Substitutions in a minibinder against a Streptomyces DUF6415 protein

The target was a DUF6415 family natural product biosynthesis protein from Streptomyces.

Target sequence: MRTLHSIDADRIRRTYTTVLSETRISRPDLHSEEQRANLAGILRGQLHLLLEELEGRMDQYHGETRATAVHVASRTRAALTVEDPAAARDPEHLHDMAILARSLLTLCRLPTQPPPGPQTPVSHRIP

Starting binder sequence: SAFRRGYRRLRRTYSKAEVDEMIRRIEEAGGDAEALFSASRKYGLSLRGFDALMDIYEEIKRRLQ

Predicted complex (target, then binder):
């Protein structure tokens, strides 16, 4: 029943940025298995919300954007199907979920209007 | 920088010519997101490859503003 579109984009962005930045450089306070499991839980909830939003907008995407949205949705559903507790501790799985959240958020924030078509019409008319 | 890190990550899987072509396509499109998605599909980027290209894309888009 919720139709609020209450996706907190700033919180989602902060969450995946925390994960993606830590894997490269300098946030040692997020290295524990317990903290990774917590972030994975947060990300799983965010993926469910973002996937629902994306699927509700799917008919508004066209061309390569639609193809990408379909692909990302499929990968997100596959990631959410894996419920193994050991997967929640796997840094690679956490990293993949963060990438999916980033991808979903990017797609959900795109304009929904189709891009302008080419200048040449389908039927030709020679002046 | 995020651009250099994204470039290096892509180069682990794709040649210099391929990565430079991905970048050129995004630059020529003026940072239009369709160019990002088109490049991703043309080269069959994995999730990690797409994330690396997105770092590059966002830097290009920022520079065009």
């Amino acid at each position: 029943m919720r139709t609020l579109h209450s996706i907190d984009a700033d919180r989602i962005r902060r969450t995946y940025t925390t994960v993606l930045s830590e894997t490269r450089i300098s946030r040692p306070d997020l290295h524990s298995e317990e903290q990774r499991a917590n972030l994975a839980g947060i990300l799983r909830g965010q993926l469910h919300l973002l996937l629902e939003e994306l699927e509700g907008r799917m008919d508004q995407y066209h061309g390569e954007t639609r193809a990408t949205a379909v692909h990302v949705a499929s990968r997100t559903r596959a990631a959410l199907t894996v419920e193994d507790p050991a997967a929640a501790r796997d840094p690679e799985h956490l990293h993949d979920m963060a990438i999916l959240a980033r991808s979903l958020l990017t797609l959900c924030r795109l304009p929904t209007q189709p891009p302008p078509g080419p200048q040449t019409p389908v039927s030709h008319r020679i002046p | 920088s995020a651009f250099r890190r994204g470039y290096r990550r892509l180069r682990r899987t794709y040649s210099k010519a391929e990565v430079d072509e991905m970048i050129r396509r995004i630059e020529e499109a003026g940072g239009d997101a369709e160019a990002l998605f088109s490049a991703s599909r043309k080269y069959g980027l994995s999730l990690r490859g797409f994330d690396a290209l997105m770092d590059i894309y966002e830097e290009i888009k920022r520079r065009l503003q």

Every structure and every effect on binding described here was a computational prediction, not a measurement.

1. Modelling suggested that R48Y did not affect recognition of the target. On binder helix 4, R48 had rested against target H95 and formed a salt bridge with target D96, whereas tyrosine only grazed H95. Binder D51 and D55 gained salt bridges to target R24, which may have offset the loss. The starting design remained the parent sequence.

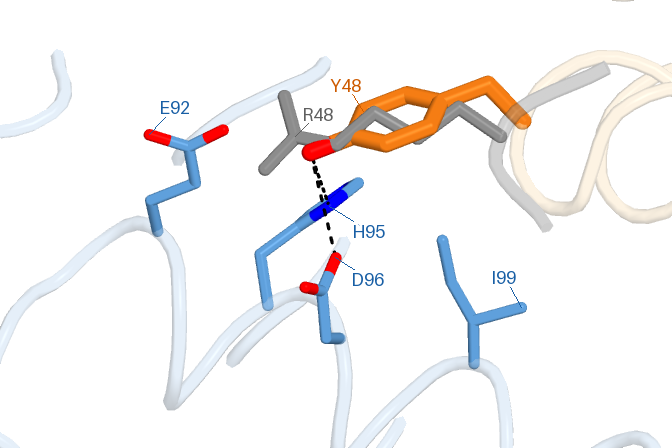
Binder substitution R48Y, with the old side chain in gray, the new one in orange, and target E92, H95, D96 and I99 in blue. Throughout, dashed lines are the polar contacts of just the one model drawn; the text goes by what most predictions agree on, which may be fewer bonds.

2. E34L was likely a wash for predicted binding. The glutamate on binder helix 3 had made only glancing contact with target E64, and the leucine settled against target T65. Trading a charge for this nonpolar contact brought no evident benefit, so E34 stayed.

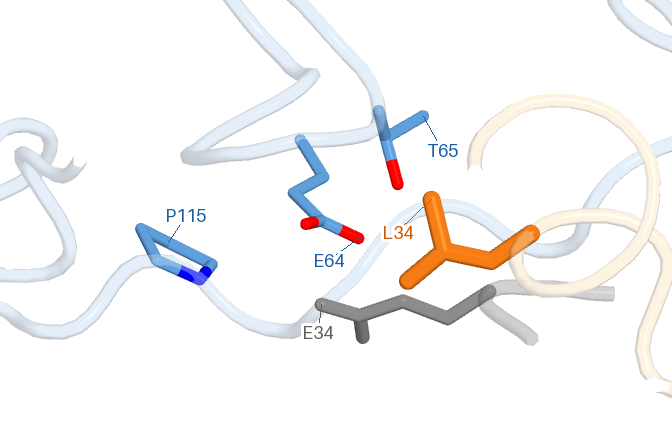
Binder substitution E34L beside target E64, T65 and P115.

3. The binder carrying M54L was predicted to outperform the parent sequence in binding the target. Both side chains, on helix 4, lay against target R102, so the contacts alone did not explain the gain. Leucine is less flexible than methionine and may have given the nonpolar stem of that arginine a steadier surface. M54L was carried forward.

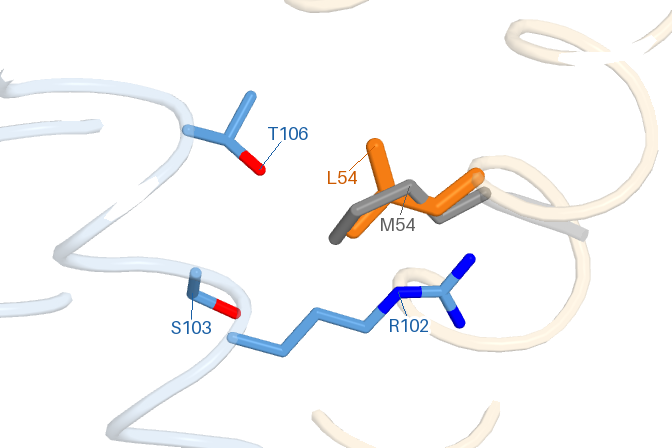
Binder substitution M54L with target R102, S103 and T106.

4. The L47A variant was compared with the parent sequence, and its predicted binding was judged worse. From helix 4, L47 had nestled against target R75, I99 and L100. With alanine, the binder could not be placed reliably on the target. A methyl group was probably too small to cover this largely hydrophobic patch, and L47 was retained.

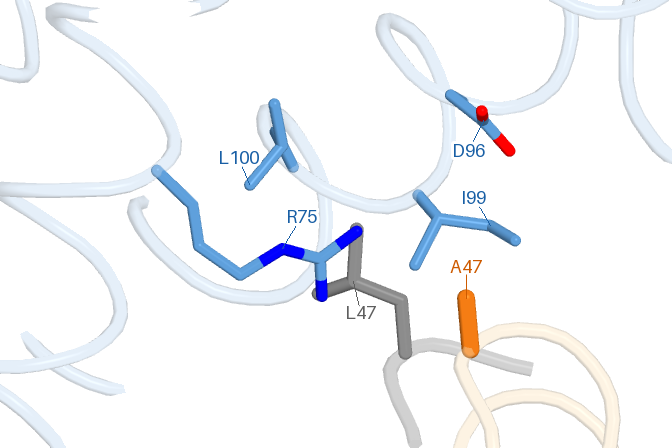
Binder substitution L47A with target R75, D96, I99 and L100.

5. Modelling suggested that L54E hindered recognition of the target. The leucine had leaned on target R102, while the glutamate variant yielded no dependable binding arrangement. An acid beside an arginine might look attractive, but this position seemed to need nonpolar packing more than an opposite charge. L54 stayed.

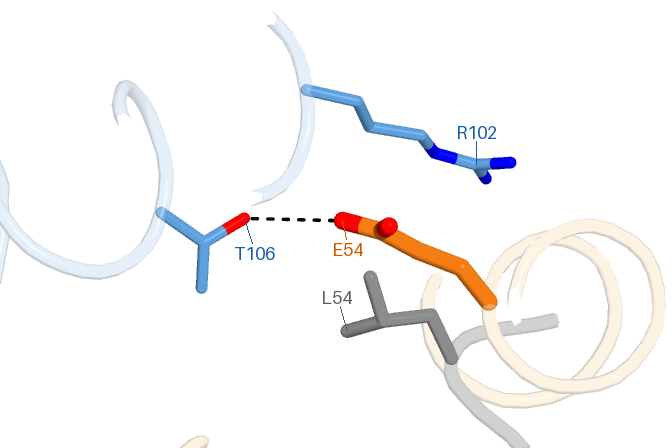
Binder substitution L54E near target R102 and T106.

6. R9W was expected to make little difference to binding. On helix 1, R9 had sat near target R24, another positive charge. Tryptophan removed that pairing but found no lasting contact of its own, and binder F37 lost its contact with target L110. Any relief from repulsion was apparently small or cancelled out, and the substitution was dropped.

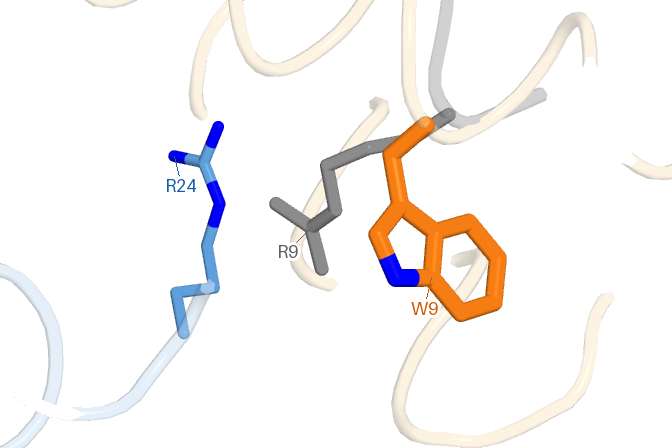
Binder substitution R9W with target R24.

7. With S38A, the binder outperformed the parent sequence in predicted binding by a wide margin. This helix 3 position pressed against target E64 both before and after, so no new partner accounted for the gain. Alanine favors a helix more than serine does and avoids the cost of burying a hydroxyl group, either of which could have helped. S38A joined the parent sequence.

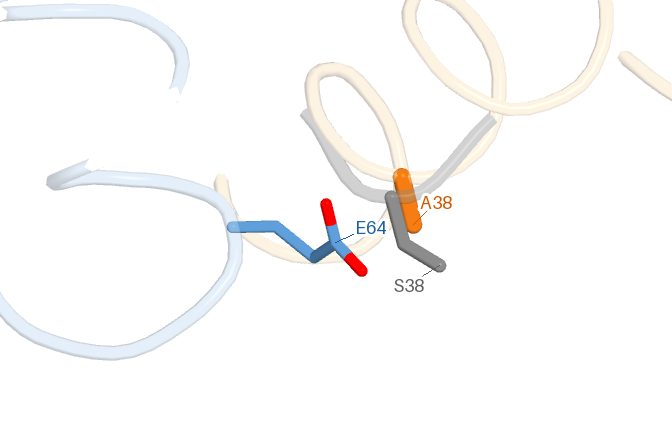
Binder substitution S38A beside target E64.

8. The L54I variant was judged far worse than the parent sequence in computed binding. Leucine had contacted target R102, but with isoleucine the binder's placement became uncertain. The two residues are equal in size and both nonpolar, so shape was the likely cause: isoleucine branches next to the backbone, restricting how it fits on a helix. Leucine, which had also fared better than methionine and glutamate, was kept.

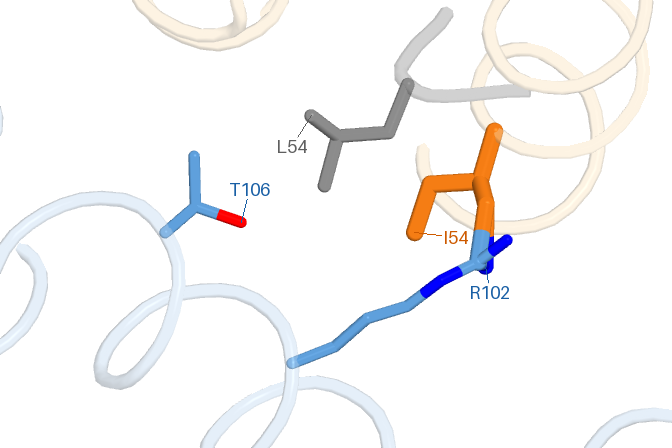
Binder substitution L54I with target R102 and T106.

9. Modelling suggested that D51N enhanced recognition of the target. On helix 4, both residues touched target I99 and made a hydrogen bond from their own backbone to target R102. The aspartate's salt bridge to R102, however, became a neutral hydrogen bond. With binder D55 and E58 already offering negative charge to that arginine, an amide may have eased crowding among the acids or been cheaper to shield from water. D51N was adopted.

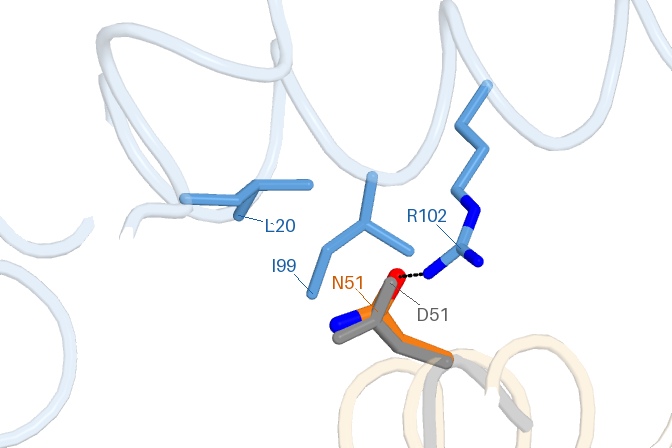
Binder substitution D51N among target L20, I99 and R102.

10. Y57W was likely an improvement, according to the prediction. The tyrosine on helix 4 had made no consistent contact with the target, whereas tryptophan reached target T106. Its larger ring system plausibly bridged a gap and extended the packed surface. Y57W was carried into the parent sequence.

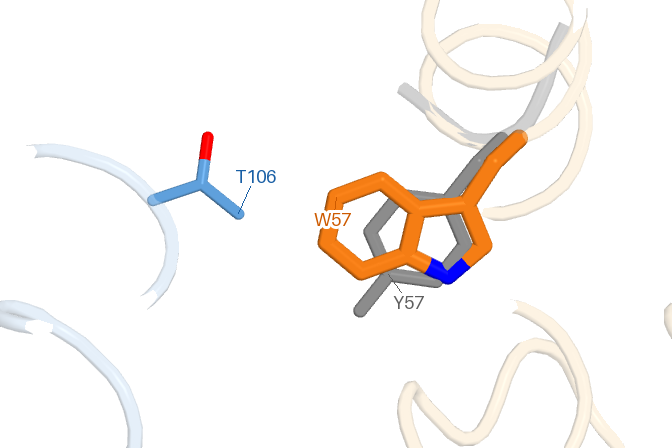
Binder substitution Y57W beside target T106.

11. The binder carrying R25A matched the parent sequence in modelled binding. Neither arginine nor alanine at this helix 2 position engaged the target in a sustained way, which probably explained why losing a long, charged side chain mattered so little. R25 was left in place.

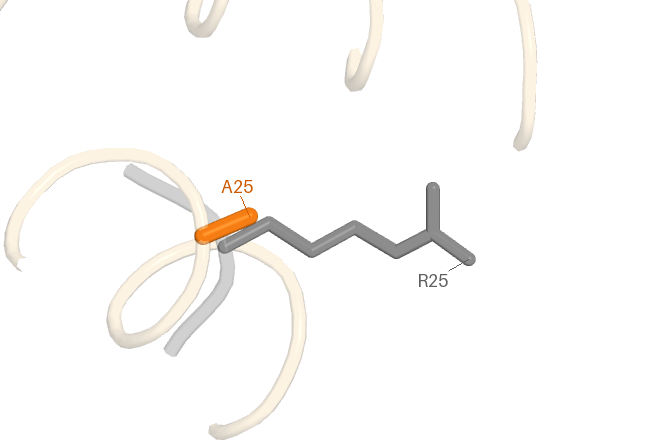
Binder substitution R25A, with no target residue near enough to draw.

12. The R5K variant was set against the parent sequence, and its predicted binding was judged equivalent. On helix 1, R5 had lain close to the similarly charged target R24. Lysine kept the positive charge but had no persistent target contact. The nearness of the two arginines seemed to have cost little, and the parent sequence was unchanged.

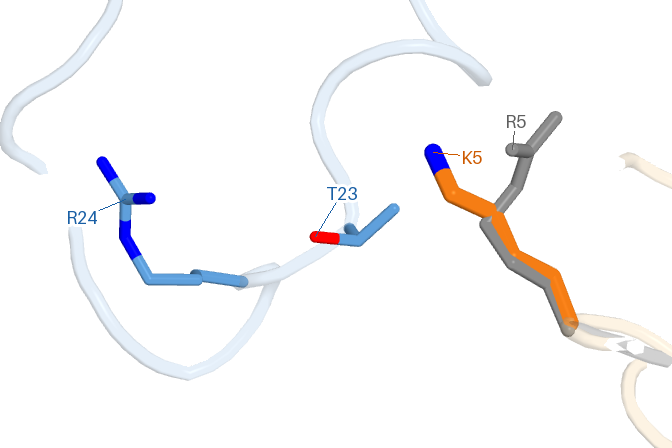
Binder substitution R5K with target T23 and R24.

13. Modelling suggested that A38Q severely hindered recognition of the target. Alanine had fitted against target E64, but glutamine held no stable contact, and the binder sat differently on the target. Together with round 7, this implied a tight spot on helix 3 that suited a small nonpolar group and could not accommodate a long polar one. A38 was retained.

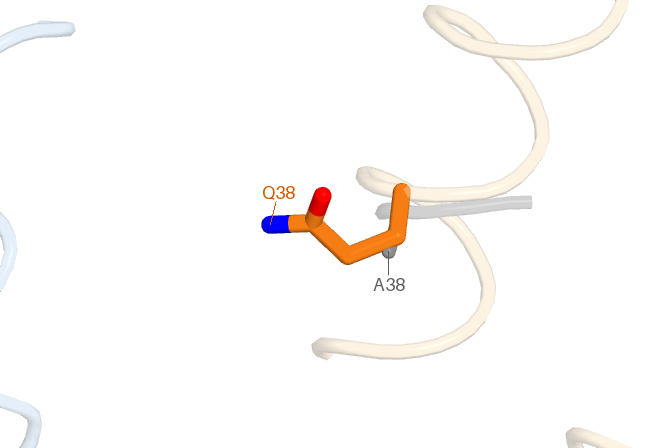
Binder substitution A38Q, with the old binder overlaid on the new pose and no target residue near enough to draw.

14. R41E was predicted to be a major setback. On helix 3, R41 had formed a salt bridge with target E64. Glutamate instead lay against target E64 and A67 and made hydrogen bonds to target H71 and T68, including the T68 backbone. Binder F50 also gained contacts with target T68 and S103. Replacing an attractive charge pair with two neighboring acids probably outweighed these additions, a reminder that more contacts need not mean a better interface. R41 stayed.

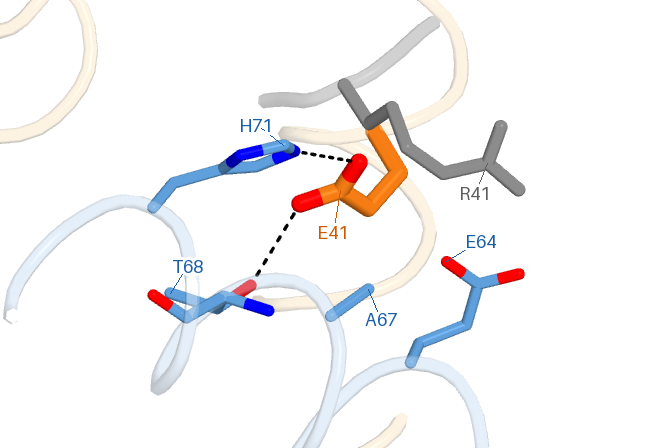
Binder substitution R41E among target E64, A67, T68 and H71.

15. With R5W, the binder was expected to bind about as well as the parent sequence. Tryptophan removed the positive charge near target R24 and rested on target E22. Meanwhile, binder R48 picked up a contact with target I99 and a hydrogen bond to the backbone of target E92. As in round 12, position 5 appeared to have little influence, and the substitution was not kept.

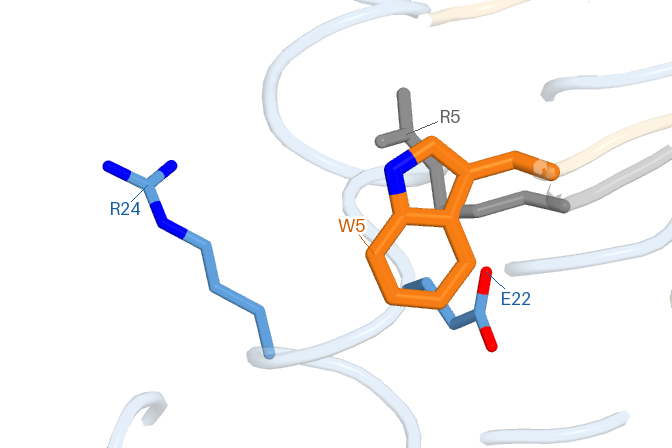
Binder substitution R5W with target E22 and R24.

16. The R48H variant was judged equivalent to the parent sequence in computed binding. In this parent, R48 lay against target H95 without its earlier salt bridge to target D96. Histidine preserved the H95 contact and added one with target I99, apparently too modest a change to matter. R48 remained.

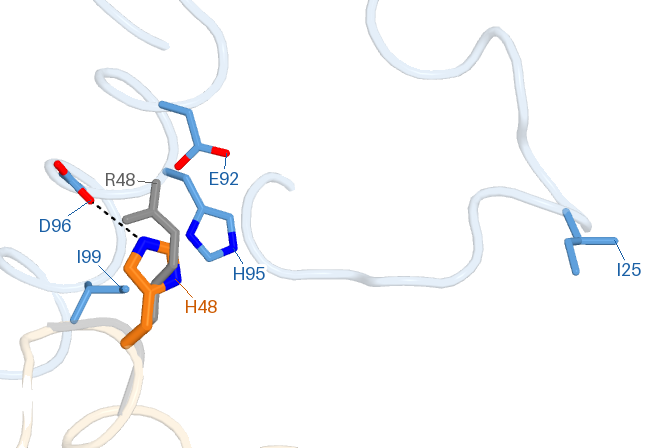
Binder substitution R48H with target I25, E92, H95, D96 and I99.

17. Modelling suggested that A2V left recognition of the target unchanged. Near the start of helix 1, neither alanine nor valine maintained contact with the target. Binder R41 gained a contact with target A67, but this brought no discernible advantage, and A2 was kept.

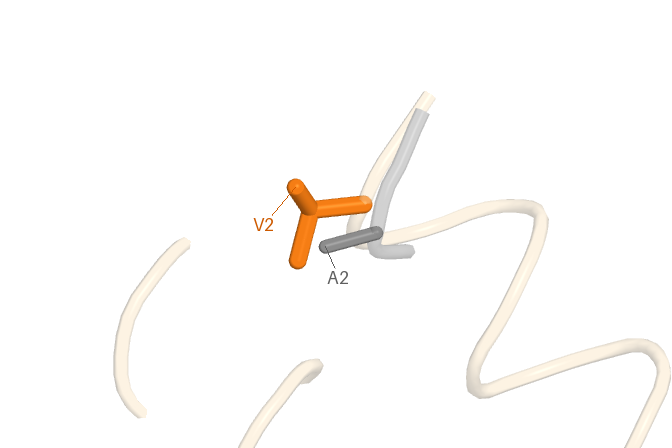
Binder substitution A2V, with no target residue close enough to show.

18. E34R was likely a large setback for predicted binding. By this round, binder E34 lay against target E64 and made hydrogen bonds to the backbone of target E64 and T65 and to the T65 side chain. Arginine merely brushed T65, and new contacts from binder R41 to target A67 and binder F50 to target S103 did not compensate. Since leucine had been tolerated in an earlier parent, arginine's length or positive charge may have mattered alongside the lost hydrogen bonds. E34 stayed.

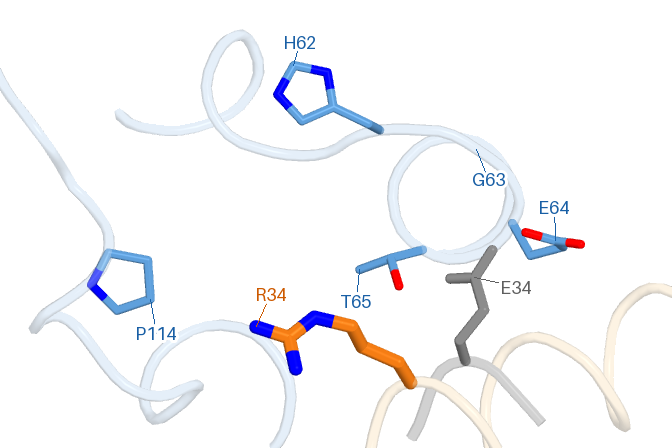
Binder substitution E34R with target H62, G63, E64, T65 and P114.

19. The binder carrying R48I was predicted to match the parent sequence in binding the target. Arginine had rested against target H95, while isoleucine only skimmed target H95 and I99. With tyrosine and histidine also tolerated, position 48 seemed to depend little on any particular side chain. The substitution was not adopted.

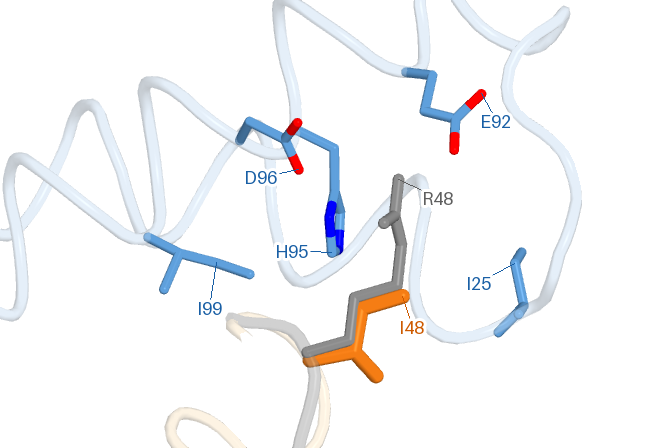
Binder substitution R48I with target I25, E92, H95, D96 and I99.

The best design overall combined S38A, D51N, M54L and Y57W. Its predicted binding was far better than that of the starting design, and its interface was modelled with confidence.

Final binder sequence: SAFRRGYRRLRRTYSKAEVDEMIRRIEEAGGDAEALFAASRKYGLSLRGFNALLDIWEEIKRRLQ

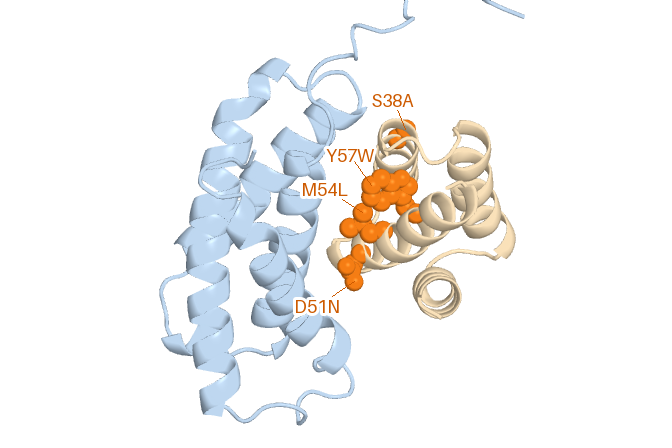
The whole final complex, with the target in pale blue, the binder in pale orange, and side chains that differ from the start as orange spheres.

Against this target, the predictions favored an interface carried by binder helices 3 and 4. On helix 3, they favored a small alanine at position 38 and a positive arginine at 41, both facing target E64. Glutamate at 34 supplied hydrogen bonds to target E64 and T65, although leucine had done as well in the starting design. Binder F37 spread its aromatic side chain across target E64, T65, T68, L107 and L110, and binder A33 also touched L110, but neither position was varied.

On helix 4, the predictions favored leucine at 47 for the patch around target I99 and L100, and tryptophan at 57 to reach target T106. Target R102 was best served by mixed chemistry from the binder: a neutral, hydrogen-bonding asparagine at 51 and a leucine at 54, alongside salt bridges from D55 and E58, whose contributions were not tested. Binder positions 2, 5, 9, 25 and 48 were indifferent to the substitutions tried.

The predictions argued against shrinking binder L47 to alanine, placing glutamate or isoleucine at 54, enlarging position 38 to glutamine, and reversing the charge at either 34 or 41.